Student: How can a small helical binder grip a site made mostly of β-strands, where oily side chains lie among hydroxyl groups and charges?

Tutor: It has to cover the oily patches without leaving buried polar groups short of partners. Here the site belongs to a Hedgehog/Intein (Hint) domain-containing protein from Paracoccaceae, and the minibinder has 65 residues in two helices. All structures and effects come from computation, with nothing measured experimentally.

Student: The target sequence is: MLCEGGQDVCFETPQAAPEWQADVIRKGSNLRETTTDPQTGTTTLHIVDDFGARKDADHVLITDSVARECWVIHPDDPLSARGRTHWCDILQRVNWCLRTETYSHMWADAANFHLSARIEAYEGDRLVFEKDFTETIPRDMI

The binder starts as: GKEILKELQKMGKNFQKAADHFEEFVDDFIEETDSEDLKIMLKQQKIAMKKMAKNFGKVFEEILS

Predicted complex (target, then binder):
């Protein structure tokens, strides 16, 4: 995500090795779209950060990462603010593939701030790691 | 106007606190796993969660501007 901290893509490749050292399988891209429901005033921001897929030169390692985010708010009600994310990362070698799927949900109500998350990891199609996380923070703690 | 932005920044600070606790939660599993590849992937999830929590106020400033 922050690998685009530079604003332009027009500078050169002295730090980039010759093309044979890093093979691009899918170029990264970014989508940001805001929509507002004219009847309710509810606004949604959709973000997709596709970091692309590359085969690293050092060990034939393929990396692939996509982050999806959905942020919702009604502008007259800060308690309506909420976010959901889904981050999918893949680390792949010749005959082995590790994939993580991480989900999060942030929201608040009159009494609390809430964060929930779930991490799943797969070797091929087999689920080999899963954990759920839930955190509630009372509003009057800050 | 500006009062809703202040409230969203307060939400962001509290979500950053929750993300710090998530980081500690994940660190326990990083210490337990023998797979270097899984450690790398779990470290990525910590970074992703902290970025999301840190950006909470900024995304809503964008929506409301």

Tutor: That is the initial template, the best design so far. Each design mutates the template and is compared with it, and the mutations are kept only if predicted binding improves.

Student: What does A19E+A53E do? The binder's A19 grazes the target's L115, and its A53 grazes M106.

Tutor: The modelled interaction gets weaker. E19 still only brushes L115, and E53 finds no steady partner. Placing charges beside oily residues probably costs hydration with little in return.

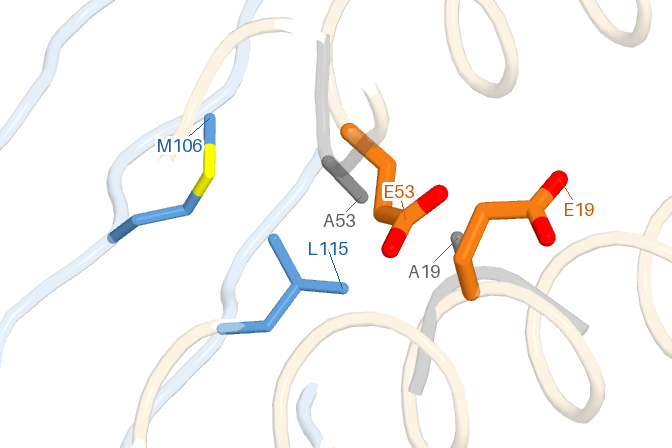
A19E+A53E near the target's M106 and L115, with old side chains gray, new ones orange and target residues blue. Throughout, dashed lines are the polar contacts of just the one model drawn; the text goes by what most predictions agree on, which may be fewer bonds.

Student: And V59W, where the valine rests on the target's W71?

Tutor: Predicted binding is greatly reduced. The binder adopts a different pose, with W59 against the target's I119, K131, D132 and F133. The indole may not fit the original arrangement.

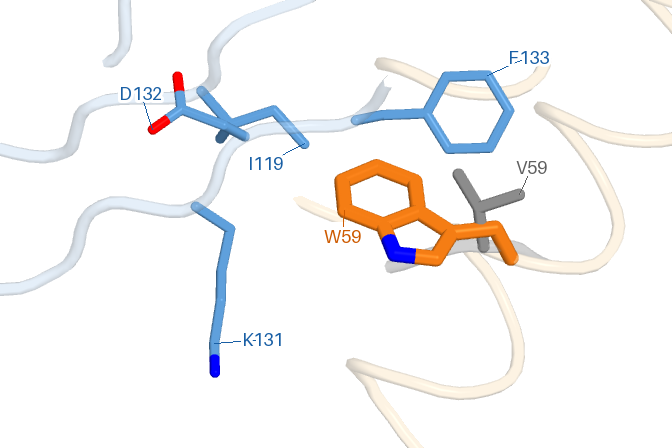
V59W with the target's I119, K131, D132 and F133, the old binder overlaid on the new pose.

Student: In F22L+Q44M, F22 lies on the target's A117, I119 and F133, while Q44 hardly reaches D89.

Tutor: The pair is computed to be unfavorable. L22 loses I119, and M44 remains marginal. Leucine may underfill the ring's space, though the two effects can't be separated.

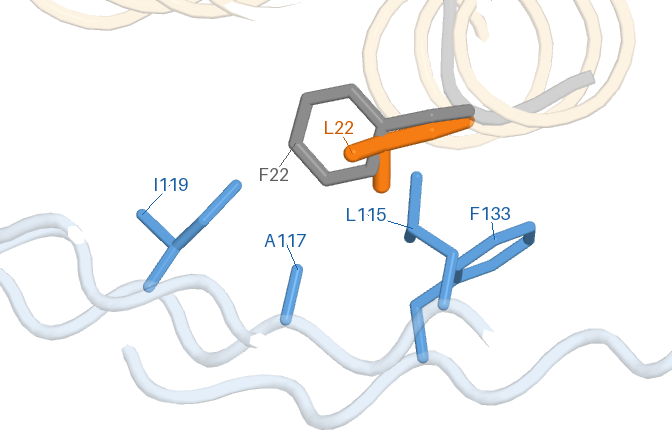
F22L with the target's L115, A117, I119 and F133.

Student: What about L38I, at a leucine touching the target's L98?

Tutor: It is predicted to weaken binding sharply. I38 still meets L98, and the binder's I63 loses the target's I73, which hardly explains so large an effect. Branching next to the backbone may suit this helix poorly.

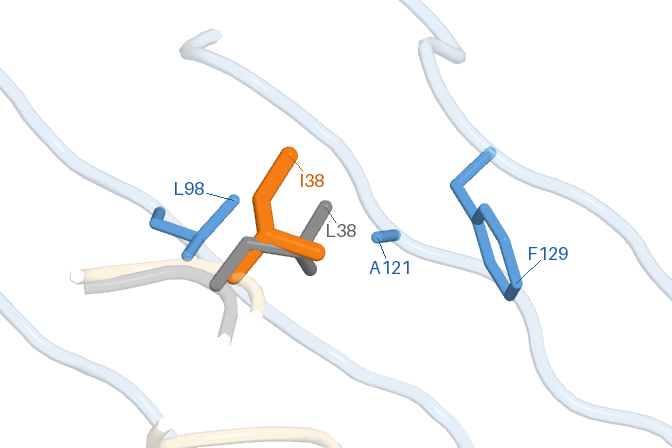
L38I with the target's L98, A121 and F129.

Student: F60E changes a ring nestled among the target's W71, V72, I73 and A81.

Tutor: The modelled interaction gets much weaker, and no reliable pose emerges. A carboxylate is presumably a poor occupant for this hydrophobic patch.

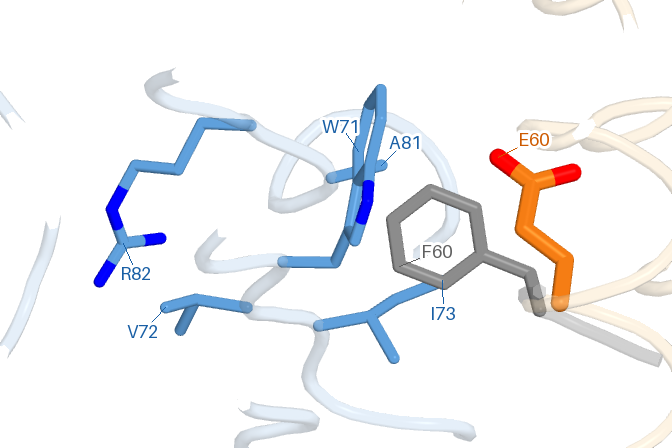
F60E with the target's W71, V72, I73, A81 and R82.

Student: How about K17L+M49V? K17 touches the target's I137, and M49 touches S104 and L115.

Tutor: Predicted binding is improved, so this becomes the template. L17 keeps I137, while V49 keeps S104 but gives up L115. Leucine may be a better neighbor for isoleucine, or valine an easier fit; either could be responsible.

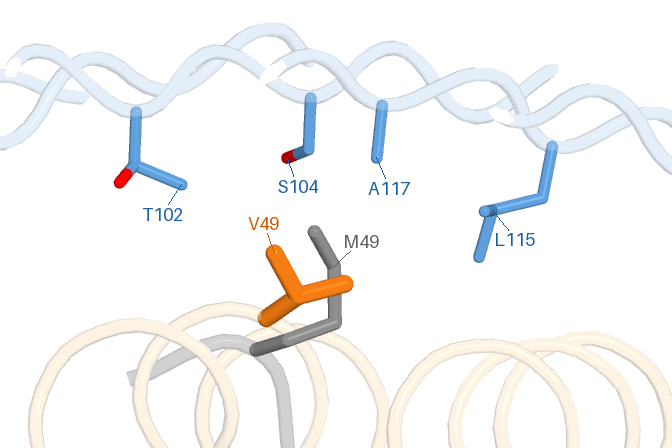
M49V with the target's T102, S104, L115 and A117.

Student: A53Y changes the alanine that skims the target's M106.

Tutor: That is computed to be strongly unfavorable. Y53 hydrogen-bonds to the target's S104 and meets M106 and L115, but the binder's V49 loses S104. The ring may intrude where the helix needs to sit close, so added contacts need not help.

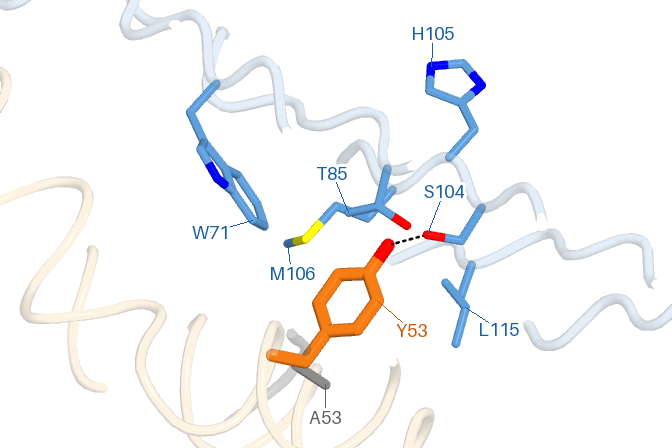
A53Y with the target's W71, T85, S104, M106 and L115.

Student: And L17T+L64I, whose leucines lie against the target's I137 and P75, respectively?

Tutor: The modelled interaction gets weaker. Both contacts survive and I64 adds I73, so the contacts offer no clear explanation. Both new residues are β-branched, which helices tend to disfavor.

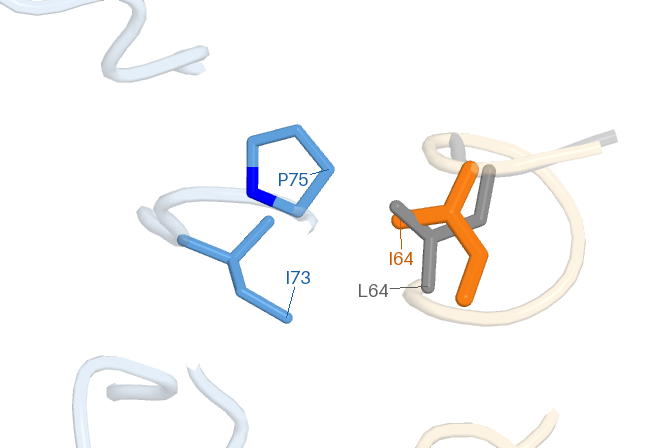
L64I with the target's I73 and P75.

Student: In A18R+V26L, A18 sits against the target's L115 and E135, and V26 is just within reach of I119.

Tutor: Predicted binding is reduced substantially. R18 touches E135 and I137 but leaves L115, while L26 only grazes I119 and F129. The binder's L17 and H21 lose packing on the target, suggesting that arginine crowds its neighbors.

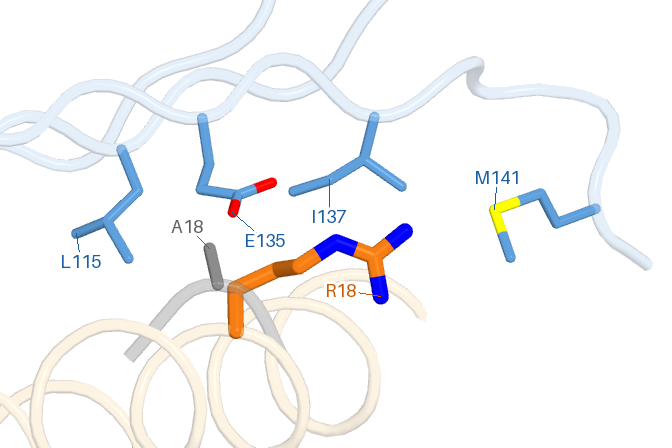
A18R with the target's L115, E135, I137 and M141.

Student: F22Y adds a hydroxyl to the ring lying on the target's A117, I119 and F133. What follows?

Tutor: It is predicted to weaken binding. Like leucine earlier, tyrosine loses I119, and its hydroxyl finds no hydrogen bond to the target. This spot seems to suit phenylalanine's particular shape.

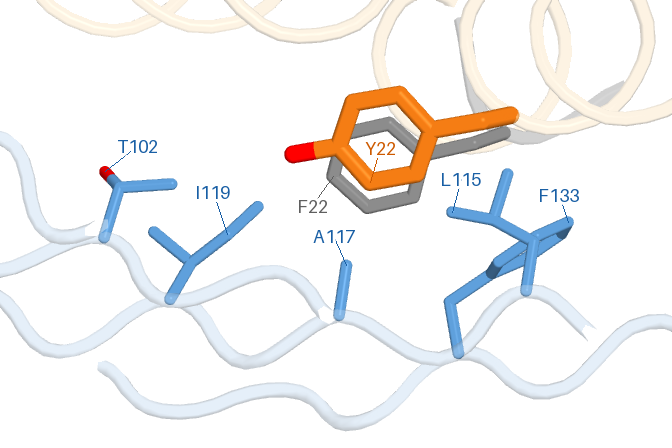
F22Y with the target's T102, L115, A117, I119 and F133.

Student: What of K10Q+M41Y? K10 touches the target's F113 near the like-charged R139, and M41 spans D89 to L91 and L98 to T100.

Tutor: The modelled interaction gets far weaker. Q10 leaves F113 and just grazes I142. Y41 hydrogen-bonds to the backbone of I90 and L91, but the binder's L38 loses L98. A rigid ring may fit worse than flexible methionine, although losing the lysine could also matter.

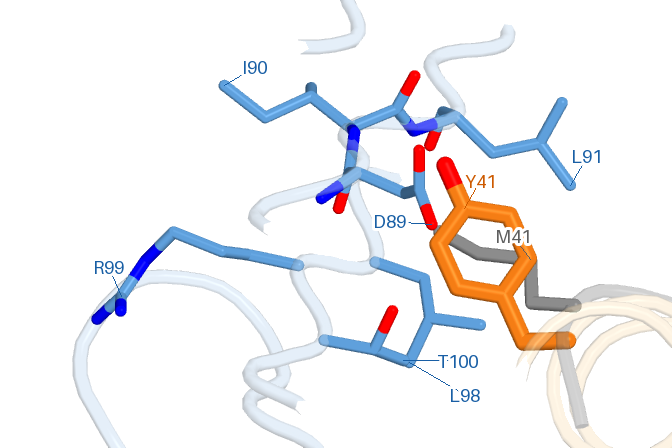
M41Y with the target's D89, I90, L91, L98, R99 and T100.

Student: M11Q alters a methionine contacting the target's A81 and F113.

Tutor: This is computed to be favorable and joins the template. Q11 packs against A108 and F113 and hydrogen-bonds to the backbone of P78, while the binder's K10 gains a salt bridge to the target's D140. Glutamine probably preserves packing while satisfying a backbone carbonyl.

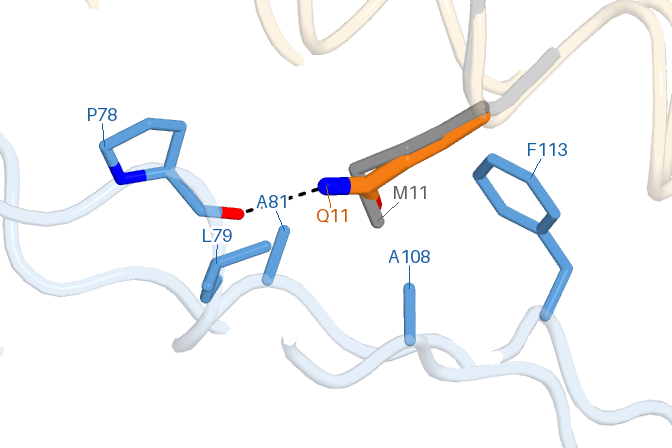
M11Q with the target's P78, L79, A81, A108 and F113.

Student: And V26W+L38V? V26 brushes the target's I119, and L38 rests on L98.

Tutor: Predicted binding is reduced. W26 reaches I119, F129 and K131, but V38 nearly loses L98, and the binder's F22 loses the target's A117. Tryptophan may displace its neighbors, or position 38 may again suffer from β-branching.

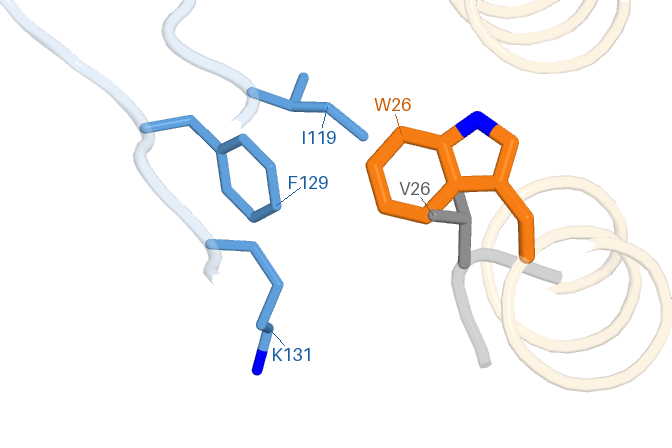
V26W with the target's I119, F129 and K131.

Student: In V49F+E62W, V49 meets the target's S104, and E62 forms a salt bridge with R32.

Tutor: Together they are predicted to weaken binding markedly. F49 adds L115, and W62 trades the salt bridge for contact with L45. Crowding at 49 and the lost charge pair are both plausible causes.

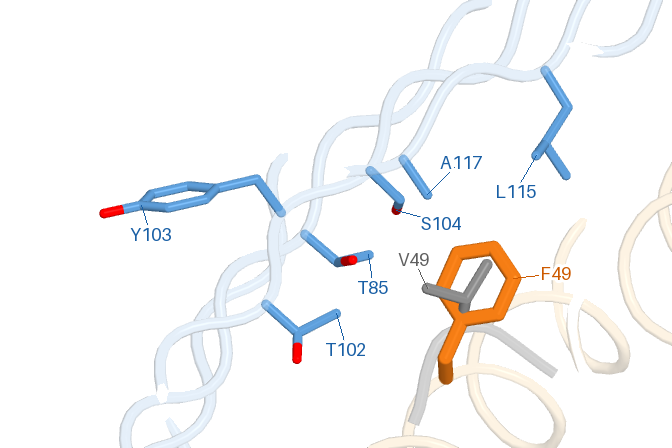
V49F with the target's T85, T102, S104, L115 and A117.

Student: How does A48H+M52D fare? A48 touches the target's W87, and M52 touches E69, T85 and W87.

Tutor: The modelled interaction gets stronger, and both enter the template. H48 stays on W87 and hydrogen-bonds to D89, while D52 hydrogen-bonds to T85 and W87. These bonds may outweigh the repulsion between D52 and the target's nearby E69, but neither mutation can be credited alone.

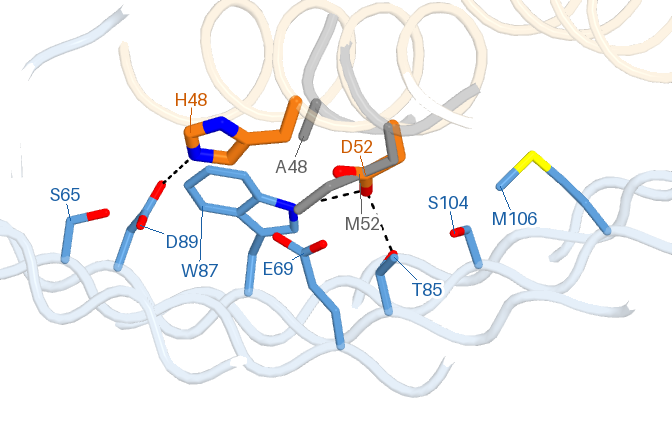
A48H+M52D with the target's E69, T85, W87 and D89.

Student: What about A53L+F60L? A53 borders the target's M106, and F60 covers W71, V72, I73 and A81.

Tutor: The combination is computed to be unfavorable. L53 packs against M106 and L115, but the binder's V49 loses S104, as it did with tyrosine at 53. L60 loses W71 and V72. One position may be overfilled and the other underfilled.

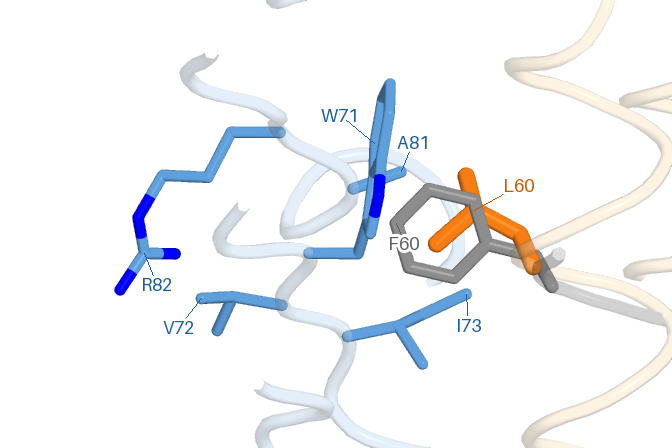
F60L with the target's W71, V72, I73, A81 and R82.

Student: In I4L+A53K, I4 contacts the target's D76 and P78, and A53 again just skirts M106.

Tutor: Predicted binding is severely reduced. L4 keeps only P78, and K53 has no stable partner. Every design enlarging position 53 has fared worse, hinting at limited room, though I4L may contribute here.

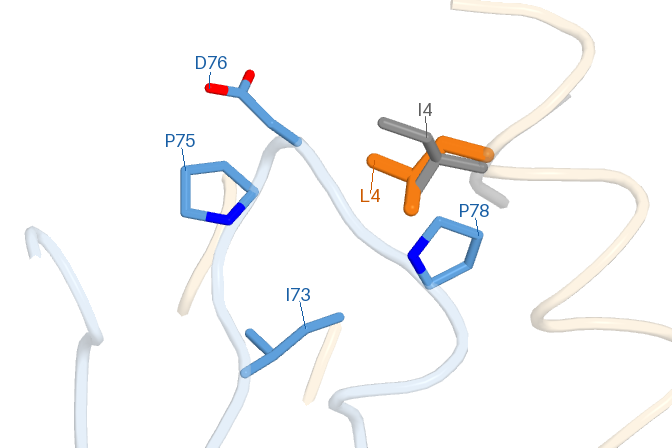
I4L with the target's I73, P75, D76 and P78.

Student: And K54P+L64F? K54 has no lasting target contact, while L64 lies on the target's I73 and P75.

Tutor: The modelled interaction gets much weaker. F64 keeps both partners, and P54 has none. Proline lacks the backbone NH needed within a helix, so it may distort the second helix; a cost from F64 can't be excluded.

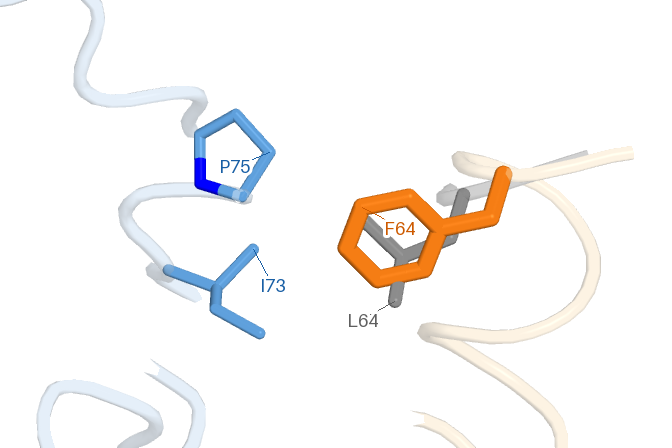
L64F with the target's I73 and P75.

Student: Which design is best overall?

Tutor: The one carrying M11Q+K17L+A48H+M49V+M52D. Its predicted binding is greatly improved over the start, and its interface is modelled with confidence. Its sequence is: GKEILKELQKQGKNFQLAADHFEEFVDDFIEETDSEDLKIMLKQQKIHVKKDAKNFGKVFEEILS

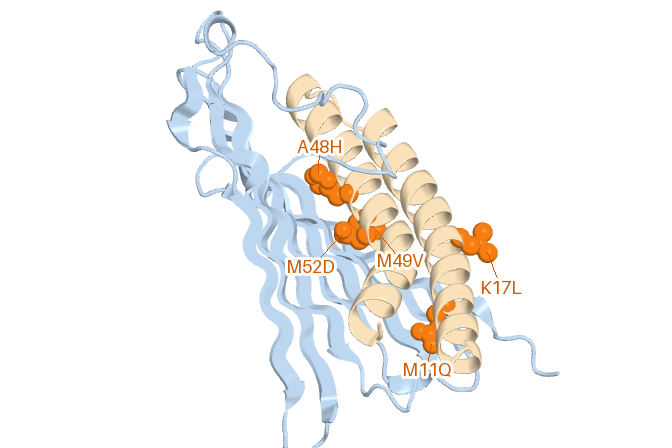
The final complex, with the target pale blue, the binder pale orange and side chains that differ from the start as orange spheres.

Student: So what does this target want from a binder?

Tutor: The predictions favor well-fitted hydrophobic side chains: phenylalanine at binder position 22 for the target's A117, I119 and F133, phenylalanine at 60 for W71 to I73, and leucine at 38 for L98. The binder's F15, F25, F29, M41 and F56 also carry packing, though none is changed on its own.

They favor polar groups that have partners: glutamine at 11 for the target's P78 backbone, and histidine at 48 together with aspartate at 52 for T85, W87 and D89. The best design also pairs L17 with V49, and keeps Q45 bonded to the target's D89, T100 and T102 and E62 bridged to R32.

They favor keeping positions 53 and 59 small, and probably 18 and 49 too. They disfavor charge at 60, β-branching at 38 and, most likely, proline within the helix.